# Editing a two-helix minibinder against a Saprospira lipoprotein

A phenylalanine on a strand of the target, a lipoprotein from Saprospira, stood out at the binding site, with three binder side chains gathered against it. The binder was a 64-residue chain of two helices joined by a loop. Every structure and binding effect described here was computed, and none was measured.

Target sequence: MRLFLLLTSLFFLLPSLSAQEKELAVMAPLMLSGKWTGKLTQEKGGIAKTYYYEVELSLNGQDIVGTGMIRAGRMFGYFNIKGRLEGTKVTLEDIEITNEEIKERAAWCLKKMPLHFRFQDRKYKLIGPWSGVVPWRDCSPGEIELEKASIRA

Starting binder: MKTRLEEIDDEYERLFNRASEAADEEAERRKRDGGGTDEELMEKYRQSLLGMARLAREYEALRQ

That phenylalanine was Phe119, met by Tyr12, Glu13 and Phe16 of the binder's first helix. The second helix lay against target Met27 and Met31. Each round compared one edit with the incumbent, the best design up to that point.

## Round 1: A27W

Binder Ala27, on the first helix, only grazed target Glu86 and Gly87. With tryptophan there, predicted affinity sank below the incumbent's. The indole ring packed against target Gln62 and Glu86, so extra contact did not amount to a better design. The contacts left the loss unexplained, and alanine stayed.

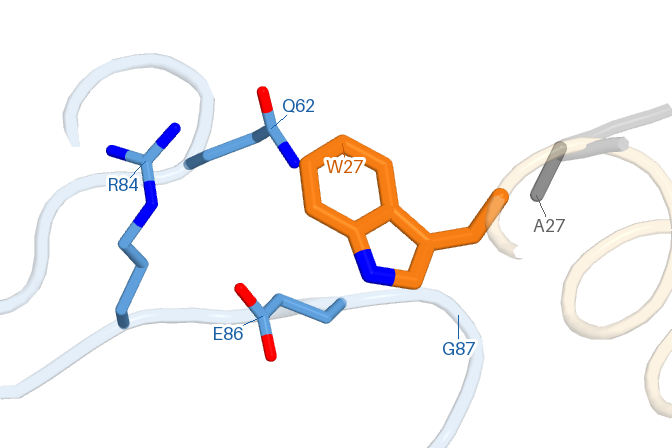
A27W beside target Gln62, Arg84, Glu86 and Gly87, with the old side chain gray, the new one orange and target residues blue. The close-ups each come from a single predicted structure, whose polar contacts are dashed; only those that persist from model to model count as bonds in the text.

## Round 2: E6D

Binder Glu6, early in the first helix, had no lasting contact with the target. If shortened to aspartate, it was predicted to serve about equally well. The pose moved, but Asp6 found no steady partner either, which probably explains the tie. The edit was set aside.

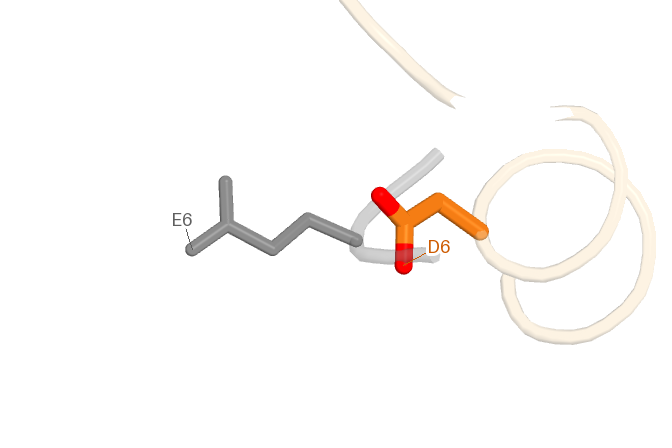
E6D, with no target residue near enough to draw.

## Round 3: A23Y

Binder Ala23, on the first helix, rested against Gly87 in a target loop. The computed verdict on tyrosine was that binding worsened greatly. The variant could not be placed reliably on the target and was dropped. Glycine has no side chain and lets a helix come very close, so there was probably room for a methyl group but not for a ring.

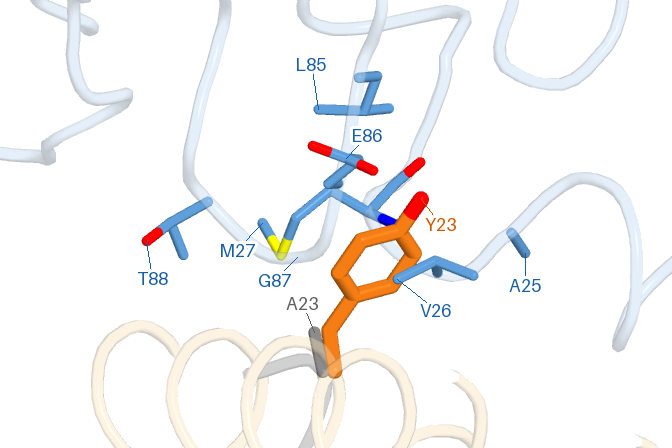
A23Y overlaid on the earlier pose, near target Met27, Glu86, Gly87 and Thr88.

## Round 4: R63Y

Binder Arg63, at the end of the second helix, brushed target Ala153. The binder with tyrosine there roughly matched the incumbent in predicted binding. Tyr63 held no steady contact, although the pose shifted and binder Tyr12 gained packing against target Ile151. The position seemed too peripheral to matter much, and arginine remained.

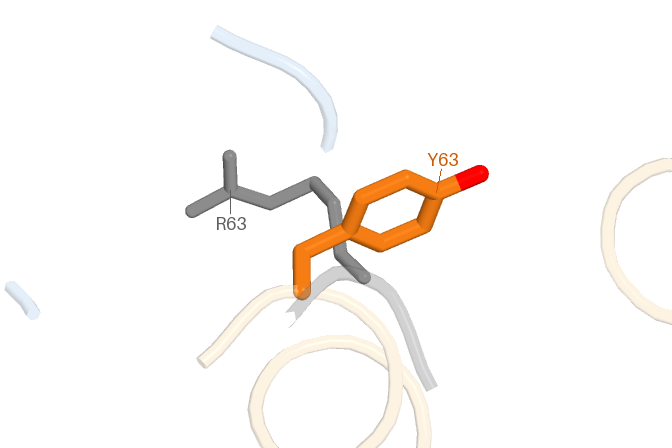
R63Y, with the old binder overlaid on the new pose and no target residue in range.

## Round 5: D9F

Binder Asp9, on the first helix, lay against target Arg122 and formed a salt bridge with it. In the prediction, swapping it for phenylalanine seemed to help binding. Phe9 packed against both Phe119 and Arg122 of the target, and in the adjusted pose binder Tyr59 hydrogen-bonded to the backbone of target Arg152.

An exposed salt bridge often earns little, because water competes for both charges. A ring able to cover an aromatic neighbor and lie along an arginine plausibly offered more. D9F was carried forward.

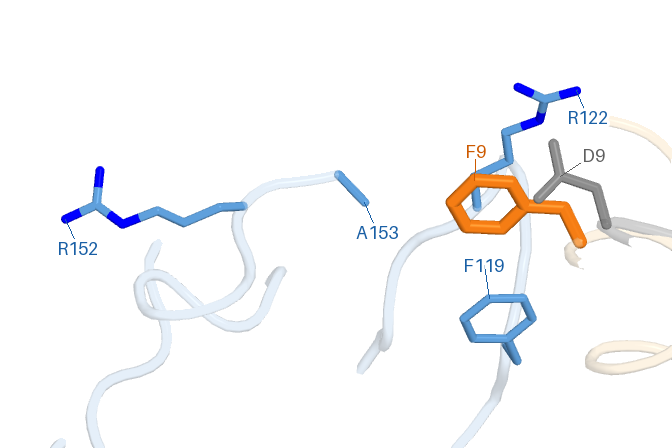
D9F with target Phe119, Arg122, Arg152 and Ala153.

## Round 6: A27W

In the incumbent carrying Phe9, binder Ala27 still skimmed target Glu86 and Gly87. Tryptophan here was expected to weaken the complex severely. No trustworthy pose emerged, leaving no contacts to explain why the penalty exceeded that of round 1. The incumbent stood.

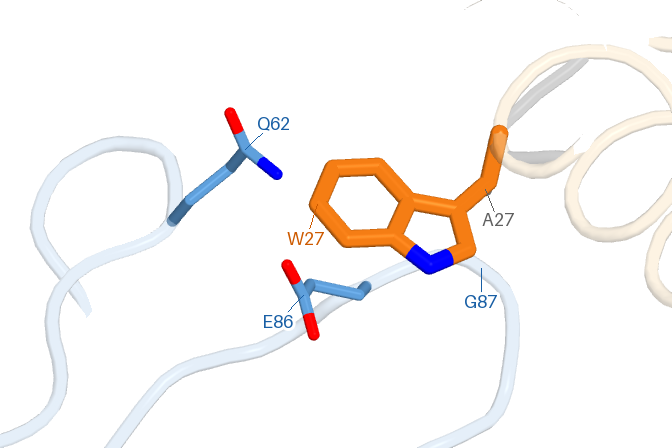
A27W overlaid on the earlier pose, near target Gln62, Glu86 and Gly87.

## Round 7: R46F

Binder Arg46, on the second helix, leaned on target Leu24. The phenylalanine variant's predicted affinity fell below the incumbent's. The pose changed, and the ring settled against target Glu21 instead. A rigid, nonpolar group probably suited that acidic neighbor less than a flexible, polar one did, and arginine was retained.

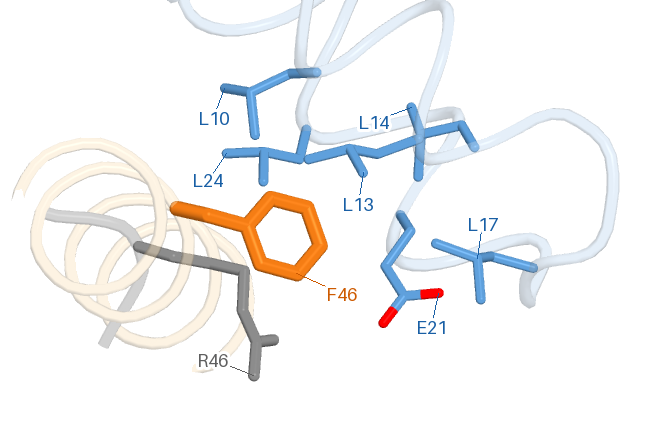
R46F with target Leu10, Leu13, Leu14, Leu17, Glu21 and Leu24.

## Round 8: G36A

Gly36 sat in the binder's connecting loop, without a regular target partner. If given alanine there, the binder was predicted to bind about as well. Ala36 was likewise unengaged, while binder Lys31 came near target Lys89. That pairing of like charges carried no evident net cost, but the edit was not kept.

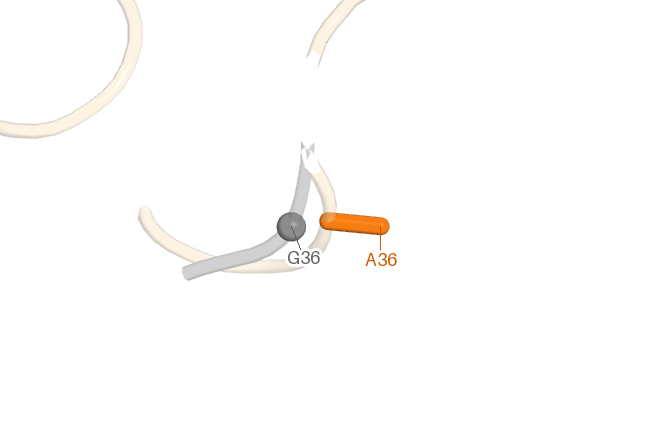
G36A, with the old binder overlaid on the new pose and no target residue nearby.

## Round 9: E6D

With Phe9 in place, binder Glu6 now made glancing contact with target Arg122. The computed verdict on aspartate was improved binding. Asp6 formed a salt bridge with that arginine, and E6D joined D9F in the incumbent.

The same edit had been neutral in round 2, when binder Asp9 was still present to pair with the arginine. D9F had since removed that acid and shifted the pose, probably leaving the charge available to a short acidic side chain one helical turn away. An edit's value can depend on what surrounds it.

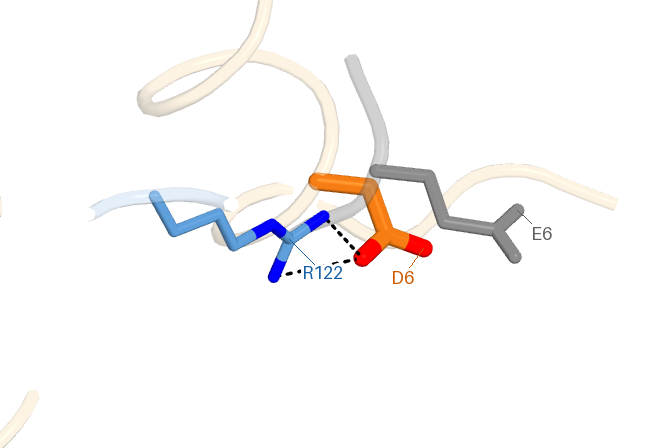
E6D with target Arg122.

## Round 10: A27W

Binder Ala27 remained at the fringe of target Glu86 and Gly87. This time the binder with tryptophan approximately matched the incumbent in modelled binding. Trp27 lay against target Glu86, but that contact did not explain the new tolerance. Tryptophan had helped in none of three backgrounds, and alanine stayed.

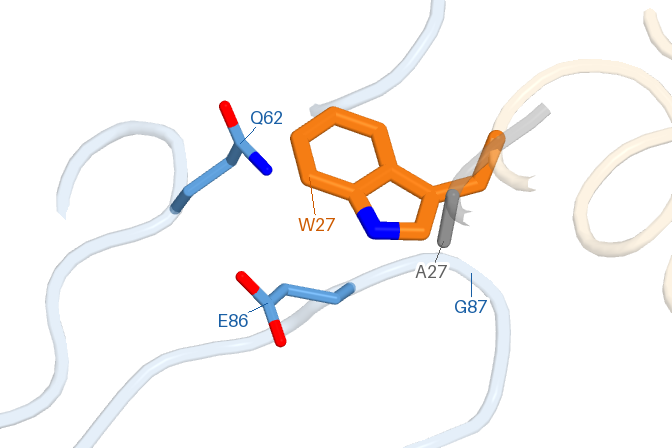
A27W with target Gln62, Glu86 and Gly87.

## Round 11: T37I

Binder Thr37, in the loop, made no consistent target contact. Isoleucine seemed neutral for predicted binding. It made no such contact either, so its added hydrophobic surface presumably had nothing on the target to cover. The incumbent was unchanged.

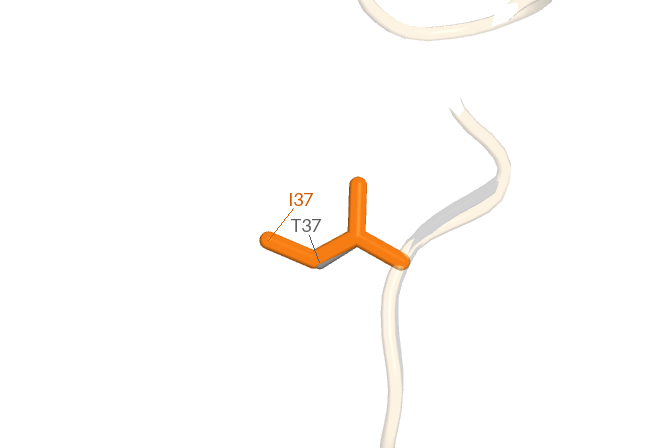
T37I, with the old binder overlaid on the new pose and no target residue close enough to show.

## Round 12: F16N

Binder Phe16, midway along the first helix, nestled among target Met31, Phe117, Arg118, Phe119 and Tyr124. Replacing it with asparagine was expected to weaken the complex sharply. The variant had no dependable pose and was discarded. A small polar amide probably could not fill this largely aromatic patch, which suggested that the ring was a central anchor.

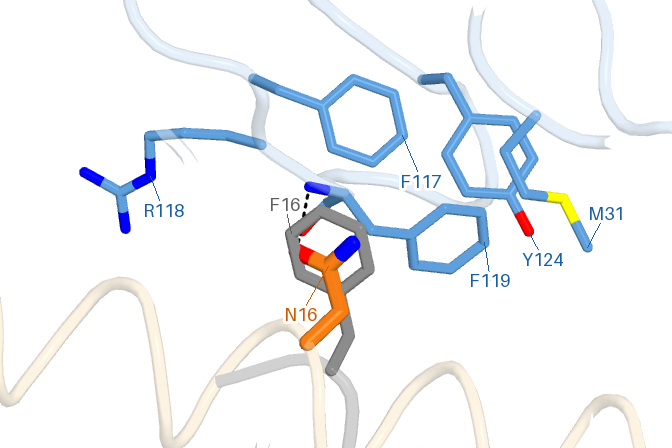
F16N with target Met31, Phe117, Arg118, Phe119 and Tyr124.

## Round 13: R46Q

Binder Arg46 now only brushed target Glu21 and Leu24. The glutamine variant's predicted affinity stayed about level with the incumbent's. Gln46 lightly touched target Gln20 and Leu24, the pose moved, and binder Leu49 lost its packing against target Met27. A positive charge appeared dispensable at position 46, though the edit was not adopted.

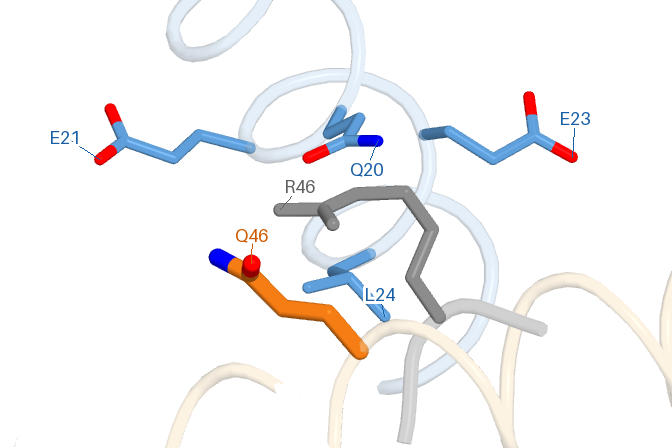
R46Q with target Gln20, Glu21, Glu23 and Leu24.

## Round 14: E39Q

Binder Glu39, near the start of the second helix, had no stable target contact. If it became glutamine, binding was predicted to be much the same. Gln39 stayed unengaged, so the lost charge probably mattered little. The pose shifted and binder Leu49 again came off target Met27, without apparent penalty. Glutamate was retained.

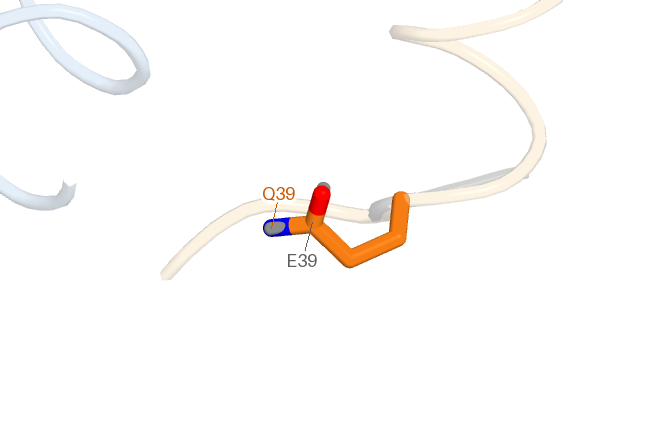
E39Q, with the old binder overlaid on the new pose and no target residue within drawing distance.

## Round 15: R46K

Binder Arg46, still skirting target Glu21 and Leu24, was changed to lysine. The computed verdict was that binding held steady. Lys46 packed against target Leu24, while binder Leu49 lost its contact with target Met27. Arginine stayed, but flexible polar side chains appeared largely interchangeable here.

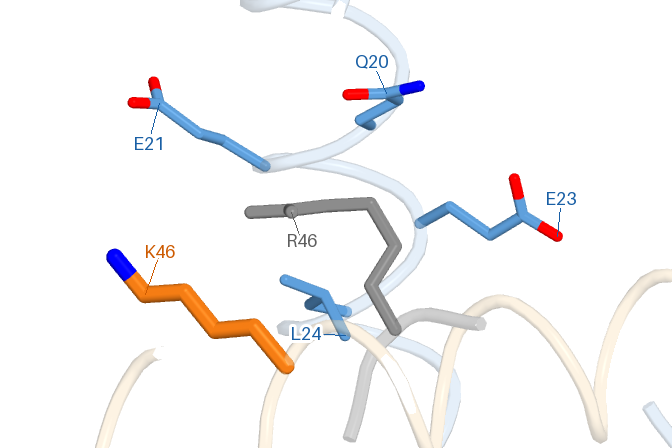
R46K with target Gln20, Glu21, Glu23 and Leu24.

## Round 16: A23F

Binder Ala23 still sat against target Gly87. The binder with phenylalanine there was predicted to underperform the incumbent by a wide margin. It could not be positioned with confidence and was rejected. Because phenylalanine lacks tyrosine's hydroxyl yet fared similarly, ring bulk was the likelier problem in both cases.

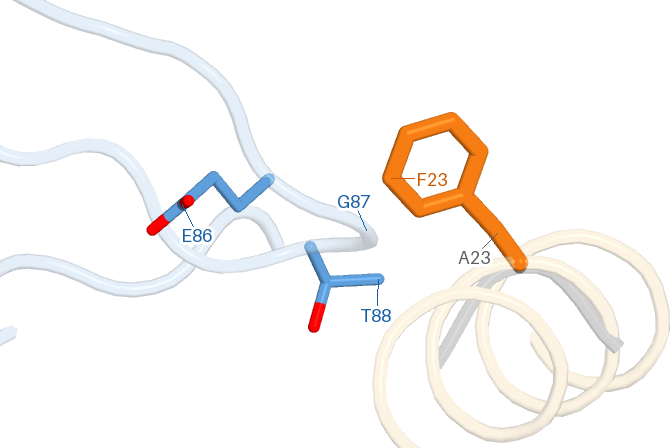
A23F overlaid on the earlier pose, near target Glu86, Gly87 and Thr88.

## The design with D9F and E6D

The best design overall carried D9F and E6D. Its predicted binding was far better than that of the starting design, and its interface was modelled with confidence.

Final binder: MKTRLDEIFDEYERLFNRASEAADEEAERRKRDGGGTDEELMEKYRQSLLGMARLAREYEALRQ

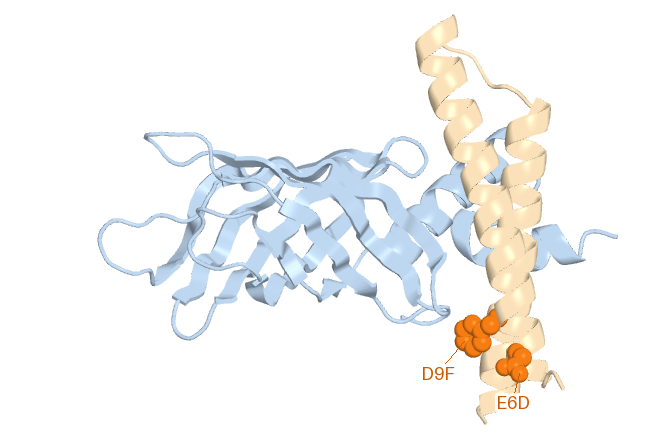
The whole final complex, with the target pale blue, the binder pale orange and the E6D and D9F side chains as orange spheres.

## What this target wants from a binder

The predictions favored a row of aromatic side chains on the binder's first helix, Phe9, Tyr12 and Phe16, gathered around target Phe119 and reaching Tyr124 and Ile151. Once Phe9 was present, they also favored aspartate at binder position 6, so that target Arg122 had both a ring beside it and an acid to pair with.

Farther along, the models favored a small residue at binder position 23 against target Gly87, next to the hydrogen bonds from binder Asp24 to target Thr88. On the second helix, binder Leu49 covered target Leu24 and Met27, binder Met52 met target Met31, and binder Tyr59 met target Ile151. Binder positions 12, 13, 24, 49, 52 and 59 were never edited, so their roles rested on modelled contacts alone.

The predictions argued against aromatic bulk at binder position 23, a small polar replacement for Phe16, and phenylalanine in place of a flexible polar residue at position 46. Tryptophan at position 27 was neutral at best, and the edits in the binder's loop and at either end of its second helix brought no predicted gain.